# Pairing charges and covering nonpolar surface on PtsI

This site on phosphotransferase system enzyme I (PtsI) from Pelosinus mixes acidic and nonpolar side chains across a largely helical surface. An antibody Fv must cover the nonpolar patches while compensating for the water it strips from nearby carboxylates. All structures and binding effects here are computed, not measured.

Target, possibly a single domain: MKSDGLAGGDGITIASGSIMSQNAKEKNRFLAAQQAAEAEITILQQLNGKDSEAEVLAVYKELVSARSLSNSIVTFINQNFASAETAVEHTVDEIISMLILLENDYMLQRAVNIEEIGNRLLHHLQRPES

Starting Fv: VH: QVQLQQSGAELSKPGASVKMSCKASGYTFTRFMMHWIKQRPGQGLEWIGYINPKRGSTEYNQNFKDKATLTADKSSSTAYMELSSLTSEDSAVYYCARDNRGLDYWGQGTTLTVSS VL: DIQLTQSPSSLAVSAGDNVTMSCKSSQSLLSPGGLLELLAWYQQKPGQSPKLLIYWASSRYSGVPDRFTGSGSGTDFTLTISRVQVEDLAIYYCHQGLRLHTFGGGTKLEIK

Co-folded model of the target and the binder:
């Protein structure tokens, strides 16, 4: 919300700064969760060595760190003044819904991959202790 | 160490059927889709279809729906393609290829010659 | 069906040259949500199976030299090879995986 009800001449500046600071906070929460998810996947790859699970984890690692995903989520935060959680949920659900509409097993497999990275991002956003 | 080993060259007559194989090793066969691609002598690549080796589900290029049948045997980590009602137009090299963000490993190809 | 049109059909260059080749799609290859461009590039040397060079329009596959660069979005895609070497003699194919799968007709690269 850009409206702040401020008295005097500083209201717009202070309100704009506060809204941009909250969007910046949510962006930073998302970027931190993204880095944490990537680090978690890297550790899981190392624990699985050279098997096919490590290859699947490599796909998840590349998707979770994709610049296009980051840009979409950050854009949603900025345009909708959204929490990081809401932006991730919306972006992931929208992608999954579109993939499912293509109605083939190949795209359904892509949707599973996107759901997995969404769940990992949300896990790192919803830590109760820090 | 991912390897796709295809069966040997085939010589067939018009009207017959042929079944060729693609044995996967070095990875978990059921984790990745397997594609089949046709290449006629001196020509480009033509996608035939894919199989999900875990579920057995397939998708085909429309041009191959009445020509090719894709199957997979999980216990032997082997994908199969059967071509029916062979004609001289089926003479080609046929590749299997694993899908991991792209077709990242290809078999060596099976040459099929259909002589009239 | 999505059609891919590659140009030129062939070209010949000197070693050390920079080369650009085009792949045009009849439809956008951007995946739902704008996440990925579902275009790949393959190299096929004489007598060999194709090899993956680029996936997702611009991601270089493991072991591919950095002189191979994929770019473009939507319907227009480009493979650039800088400082072409003799071993780059091949036919290059683009491929889409958005709706079913399609290969382009190929671009033959010869080294003078």
């Amino acid at each position: 919300m850009k409206s702040d009800g401020l008295a005097g001449g500083d209201g717009i500046t202070i309100a704009s700064g506060s809204i941009m600071s909250q969007n910046a906070k949510e962006k930073n929460r998302f970027l931190a969760a993204q880095q944490a998810a990537e680090a978690e996947i890297t550790i899981l790859q190392q624990l699985n060595g050279k098997d096919s699970e490590a290859e699947v984890l490599a796909v998840y690692k590349e998707l979770v760190s994709a610049r296009s995903l980051s840009n979409s989520i950050v854009t949603f935060i900025n345009q909708n003044f959204a929490s990081a959680e809401t932006a991730v949920e919306h972006t992931v659900d929208e992608i999954i819904s579109m993939l499912i509409l293509l109605e083939n097993d190949y795209m359904l497999q892509r949707a599973v991959n996107i759901e997995e990275i969404g769940n990992r991002l949300l896990h790192h956003l919803q830590r109760p202790e820090s | 160490q991912v390897q796709l080993q295809q069966s040997g060259a085939e010589l067939s007559k018009p009207g017959a059927s042929v079944k060729m194989s693609c044995k996967a090793s070095g990875y978990t066969f059921t984790r990745f889709m397997m594609h089949w691609i046709k290449q006629r002598p001196g020509q480009g690549l033509e996608w035939i279809g894919y199989i999900n080796p875990k579920r057995g589900s397939t998708e085909y290029n429309q041009n191959f729906k009445d020509k090719a049948t894709l199957t997979a045997d999980k216990s032997s980590s082997t994908a199969y393609m059967e071509l029916s009602s062979l004609t001289s137009e089926d003479s080609a090299v046929y590749y299997c290829a694993r899908d991991n963000r792209g077709l990242d490993y290809w078999g060596q190809g099976t040459t099929l010659t259909v002589s009239s | 069906d999505i059609q891919l049109t590659q140009s030129p059909s062939s070209l010949a260059v000197s070693a050390g040259d920079n080369v650009t080749m085009s792949c045009k799609s009849s439809q956008s290859l951007l995946s739902p949500g704008g996440l990925l461009e579902l275009l790949a590039w393959y190299q096929q040397k004489p007598g060999q199976s194709p090899k993956l060079l680029i996936y997702w329009a611009s991601s270089r596959y493991s072991g591919v030299p950095d002189r191979f660069t994929g770019s473009g979005s939507g319907t227009d895609f480009t493979l650039t090879i800088s400082r072409v070497q003799v071993e780059d003699l091949a036919i290059y194919y683009c491929h889409q995986g958005l709706r079913l799968h399609t290969f382009g007709g190929g671009t033959k690269l010869e080294i003078k």

H: and L: mark the binder's heavy and light chains, each numbered sequentially, and unprefixed residues are the target's. Each candidate is compared with its parent, the best design so far.

## H:p.Arg55Tyr

In CDR-H2, H:Arg55 forms a salt bridge with Asp105. The tyrosine candidate is predicted to bind more weakly, so arginine stays. Tyrosine finds no lasting contact, and losing a positive partner for the carboxylate probably explains the cost.

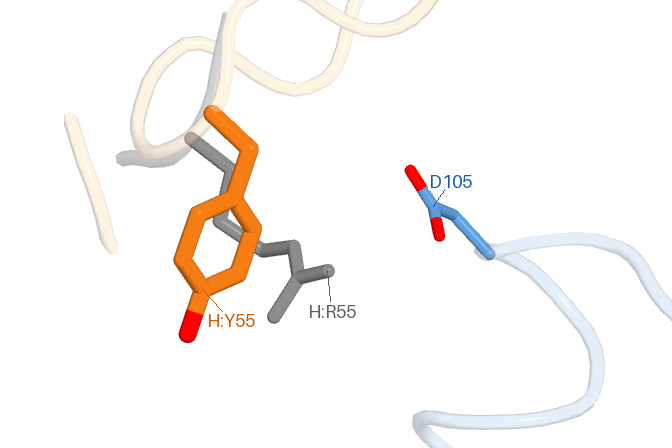
H:p.Arg55Tyr beside Asp105, with the old side chain gray, the new one orange and the target blue. Throughout, dashed lines are the polar contacts of just the one model drawn; the text counts only contacts that most of the models share.

## L:p.His101Phe

L:His101 in CDR-L3 rests against Tyr106. With phenylalanine, the Fv is predicted to bind more tightly and becomes the parent. The new ring also meets Tyr106 and, being less polar, may be easier to bury. Elsewhere, H:Arg31 gains packing against Val56, as do H:Asn52 and H:Ser57 against Asp105.

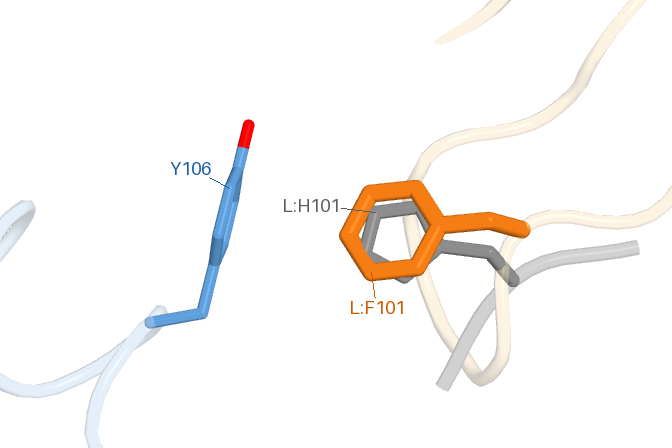
L:p.His101Phe next to Tyr106.

## H:p.Arg101Leu

H:Arg101 in CDR-H3 lies against Val59 and pairs with the charge of Glu62. Leucine here is predicted to make the Fv bind far more weakly and is dropped. No reliable pose emerges, but leucine cannot form the salt bridge, a plausible cause.

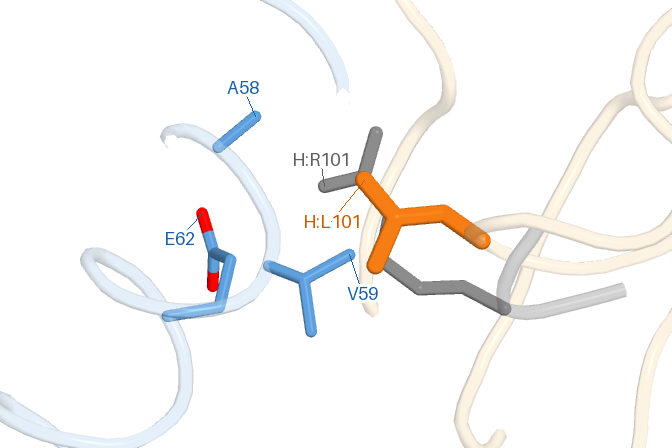
H:p.Arg101Leu with Ala58, Val59 and Glu62.

## H:p.Phe32Tyr

This mutation adds a hydroxyl to the CDR-H1 ring that contacts Glu55. The candidate is predicted to bind much more weakly, and phenylalanine remains. The modelled complex is too uncertain to show why so small an addition costs so much.

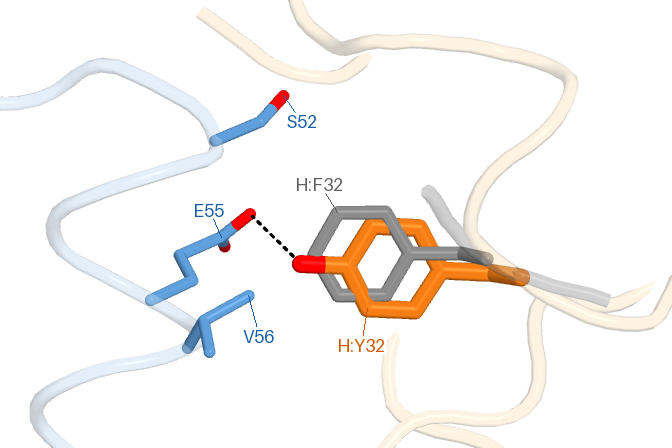
H:p.Phe32Tyr among Ser52, Glu55 and Val56.

## H:p.Asp99Asn

H:Asp99 in CDR-H3 touches Tyr106 and hydrogen-bonds to it. Predicted binding is far weaker with the amide, so the parent stands. The candidate cannot be placed with confidence, though a carboxylate may simply be the better acceptor for the tyrosine hydroxyl.

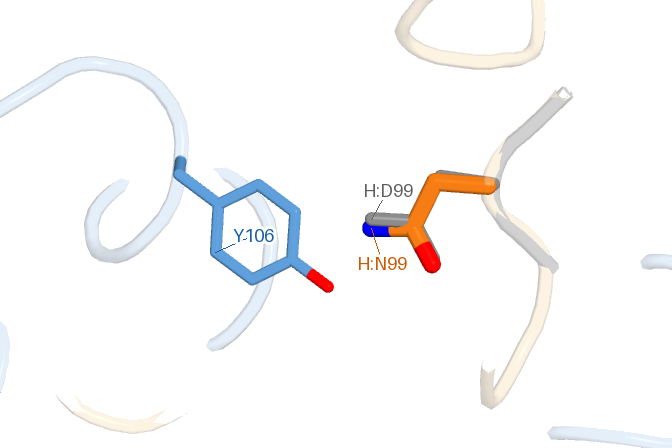
H:p.Asp99Asn near Tyr106, overlaid on the parent's pose.

## H:p.Asn100Leu

H:Asn100, also in CDR-H3, only grazes Glu55 and Val59. The leucine candidate is predicted to bind more tightly and is carried forward. Leucine packs against both residues, and L:Trp56 now reaches Val59. Better nonpolar coverage seems to outweigh a lost hydrogen bond between L:Ser59 and Glu62.

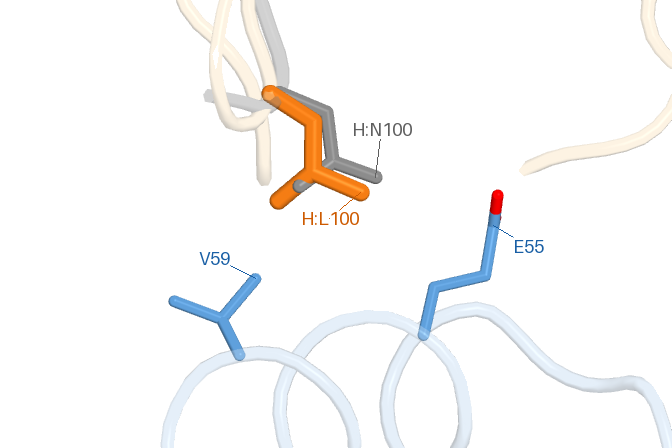
H:p.Asn100Leu beside Glu55 and Val59.

## H:p.Leu100Asn, L:p.Gly33Leu, L:p.Gly97Ser and L:p.Phe101His

Two reversions remove H:Leu100 from Glu55 and Val59, and L:Phe101 from Tyr106. Side chains are also added at L:Gly33, which skims Ile95 and Met98, and L:Gly97, whose backbone hydrogen-bonds to Arg110. The combination is predicted to bind far more weakly and is set aside. It yields no dependable pose. Undoing two favorable mutations probably contributes, but the glycine replacements cannot be judged separately.

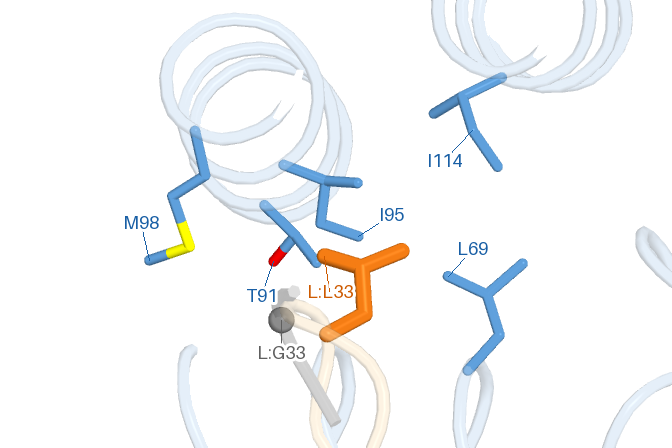
L:p.Gly33Leu overlaid on the parent's pose, near Thr91, Ile95 and Met98.

## H:p.Met33Phe, L:p.Ser31Leu, L:p.Gly33Lys and L:p.Leu35Phe

H:Met33 in CDR-H1 contacts Asp105 and Tyr106. In CDR-L1, L:Ser31 has no consistent partner, L:Gly33 skims Ile95 and Met98, and L:Leu35 meets Leu69 while its backbone hydrogen-bonds to Ser68. This candidate is predicted to bind more tightly, and all four mutations enter the parent.

H:Phe33 adds contact with Gln109, while L:Leu31 just brushes Leu99. L:Lys33 lies along Thr91, Glu94 and Ile95 and forms a salt bridge with Glu94. L:Phe35 keeps the old contacts and extends to Leu63, Ile95 and Ile114. Elsewhere, L:Pro32 trades Leu99 for Ile95, H:Glu59 meets Asn104, and H:Asn52 loses its packing against Asp105. The new charge pair and fuller nonpolar coverage may both help, although no mutation is isolated.

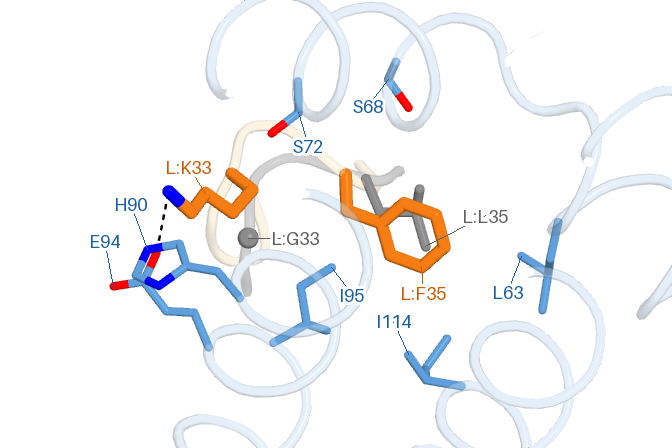
L:p.Leu35Phe and L:p.Gly33Lys with Leu63, Ser68, Glu94, Ile95 and Ile114.

## L:p.Leu38Tyr

L:Leu38 in CDR-L1 leans on Arg110. Tyrosine leaves predicted binding essentially unchanged, and leucine is retained. The ring also contacts Arg110, apparently offering little extra, while L:Pro32 loses Ile95 and L:Lys33 loses Thr91.

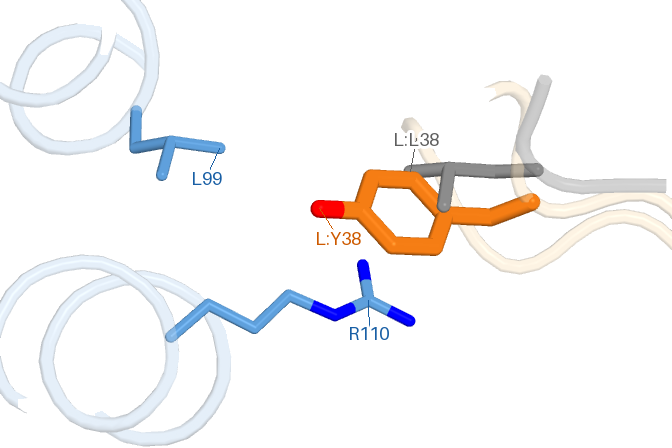
L:p.Leu38Tyr with Leu99 and Arg110.

## H:p.Asn52Lys, L:p.Lys33Asp, L:p.Phe35Leu and L:p.Gly97Trp

In the parent, H:Asn52 hydrogen-bonds to Asp105, L:Lys33 pairs with Glu94, L:Phe35 covers the patch around Leu69, and the L:Gly97 backbone bonds to Arg110. The candidate is predicted to bind much more weakly and is discarded.

H:Lys52 bonds to Gln109 instead, and L:Trp97 packs against Tyr106. L:Asp33 makes a backbone hydrogen bond to Ser72 but puts negative charge near Glu94, while L:Leu35 misses Leu63 and Ile114. Other losses include the H:Arg55 salt bridge to Asp105 and the H:Phe32 contact with Glu55. Poorer charge matching and thinner packing likely share the blame.

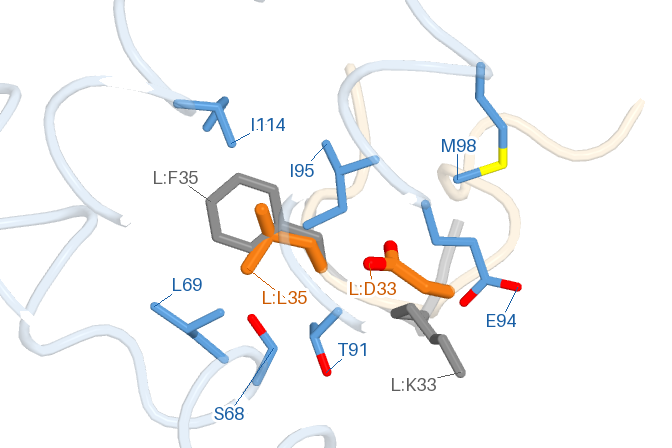
L:p.Phe35Leu and L:p.Lys33Asp with Ser68, Leu69, Glu94 and Ile95.

## H:p.Phe33Val

H:Phe33 spans Asp105, Tyr106 and Gln109. With valine the Fv is predicted to bind more weakly, so the ring stays. Valine keeps only Tyr106, suggesting that this position needs a longer reach.

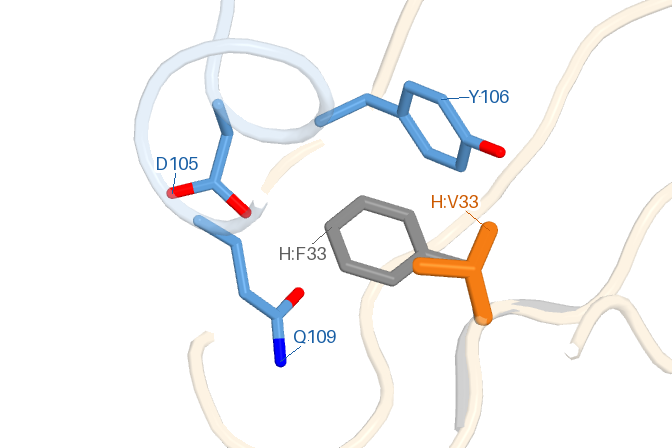
H:p.Phe33Val beside Asp105, Tyr106 and Gln109.

## H:p.Asn52Tyr, H:p.Arg101Ala, L:p.Leu31Ile and L:p.Phe35Ile

H:Asn52 bonds to Asp105, H:Arg101 engages Val59 and Glu62, L:Leu31 brushes Leu99, and L:Phe35 covers its nonpolar patch. Replacing all four gives far weaker predicted binding, and none of the mutations is kept.

The Fv shifts on the target. H:Tyr52 rests on Asp105 without the hydrogen bond, H:Ala101 scarcely reaches Leu63, and L:Ile31 meets Met98. L:Ile35 contacts Glu94 and Ile95, its backbone now bonding to Ser72. H:Phe32 also leaves Ser52 and Glu55 for Val59. Losing the Glu62 salt bridge is a plausible contributor, as with H:p.Arg101Leu, but the effects are entangled.

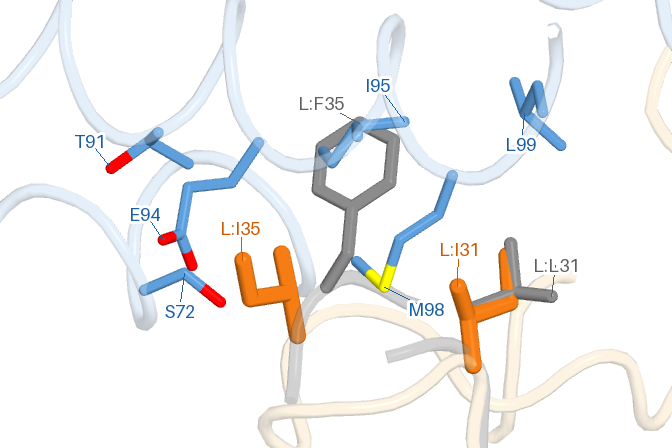
L:p.Phe35Ile and L:p.Leu31Ile near Ser72, Glu94, Ile95, Met98 and Leu99, with the parent overlaid on the new pose.

## H:p.Phe32Tyr, H:p.Ser57Ala, H:p.Leu100Val and L:p.Leu38Ile

In this parent H:Phe32 touches Ser52, Glu55 and Val56, and H:Ser57 hydrogen-bonds to Asp105. H:Leu100 covers Glu55 and Val59, and L:Leu38 meets Arg110. The candidate is predicted to bind far more weakly, leaving the parent in place.

H:Tyr32 bonds to the Ser52 backbone and keeps Val56 but leaves Glu55. H:Ala57 touches Asp105 without bonding, H:Val100 only grazes Val59, and L:Ile38 retains Arg110. Some packing by H:Arg101, L:Pro32 and L:Lys33 also disappears. The tyrosine, unfavorable alone in an earlier parent, is a suspect, though the shorter side chains may contribute.

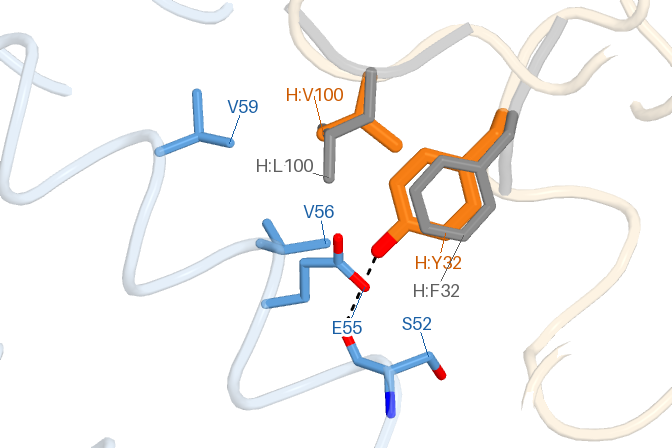
H:p.Phe32Tyr and H:p.Leu100Val with Ser52, Glu55, Val56 and Val59.

## L:p.Tyr55Met

The framework residue L:Tyr55 lies against Glu62 and hydrogen-bonds to it. The methionine candidate is predicted to bind much more weakly, so tyrosine is kept. Methionine hardly reaches Glu62, L:Phe35 and L:Leu36 lose Leu63, and H:Phe32 loses Val56. The tyrosine may both satisfy the carboxylate and steady the wider interface.

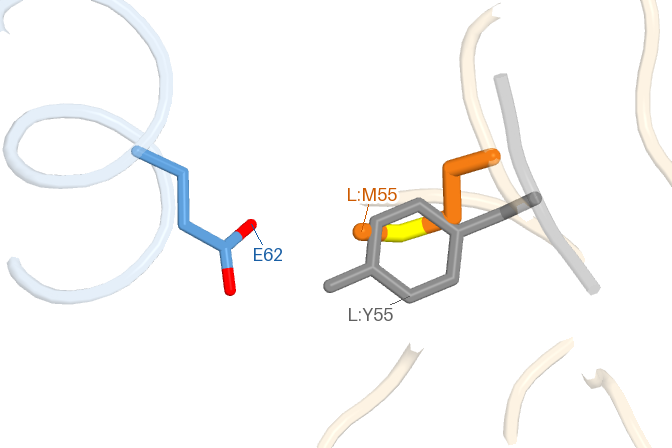
L:p.Tyr55Met beside Glu62.

## The resulting design

The best design carries H:p.Met33Phe, H:p.Asn100Leu, L:p.Ser31Leu, L:p.Gly33Lys, L:p.Leu35Phe and L:p.His101Phe. It is predicted to bind far more tightly than the starting Fv, with a confidently modelled interface.

Final Fv: VH: QVQLQQSGAELSKPGASVKMSCKASGYTFTRFFMHWIKQRPGQGLEWIGYINPKRGSTEYNQNFKDKATLTADKSSSTAYMELSSLTSEDSAVYYCARDLRGLDYWGQGTTLTVSS VL: DIQLTQSPSSLAVSAGDNVTMSCKSSQSLLLPKGFLELLAWYQQKPGQSPKLLIYWASSRYSGVPDRFTGSGSGTDFTLTISRVQVEDLAIYYCHQGLRLFTFGGGTKLEIK

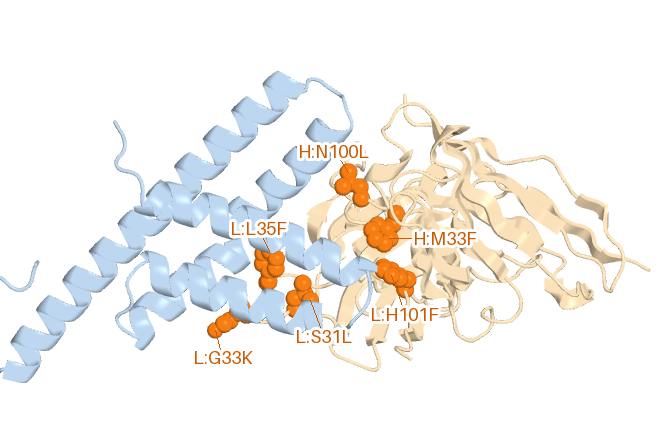
The final complex, with the target pale blue, the binder pale orange and the mutated side chains as orange spheres.

## What this target wants

The predictions favor positive charges and hydrogen-bond donors facing the target's acids: H:Arg101 and L:Tyr55 at Glu62, and H:Arg55 at Asp105. Around Tyr106, they favor the H:Asp99 carboxylate together with the rings of H:Phe33 and L:Phe101. Near Glu55, they prefer nonpolar packing from H:Phe32 and H:Leu100. L:Lys33 at Glu94 and L:Phe35 on the patch around Leu69 fit the same pattern, though their support comes only from combined mutations. Position L:38 accepts either leucine or tyrosine.

The predictions argue against removing the partners of Glu62 or Asp105, neutralizing H:Asp99, adding a hydroxyl to H:Phe32 or shrinking H:Phe33 to valine. Less directly, they also discourage placing an acid beside Glu94.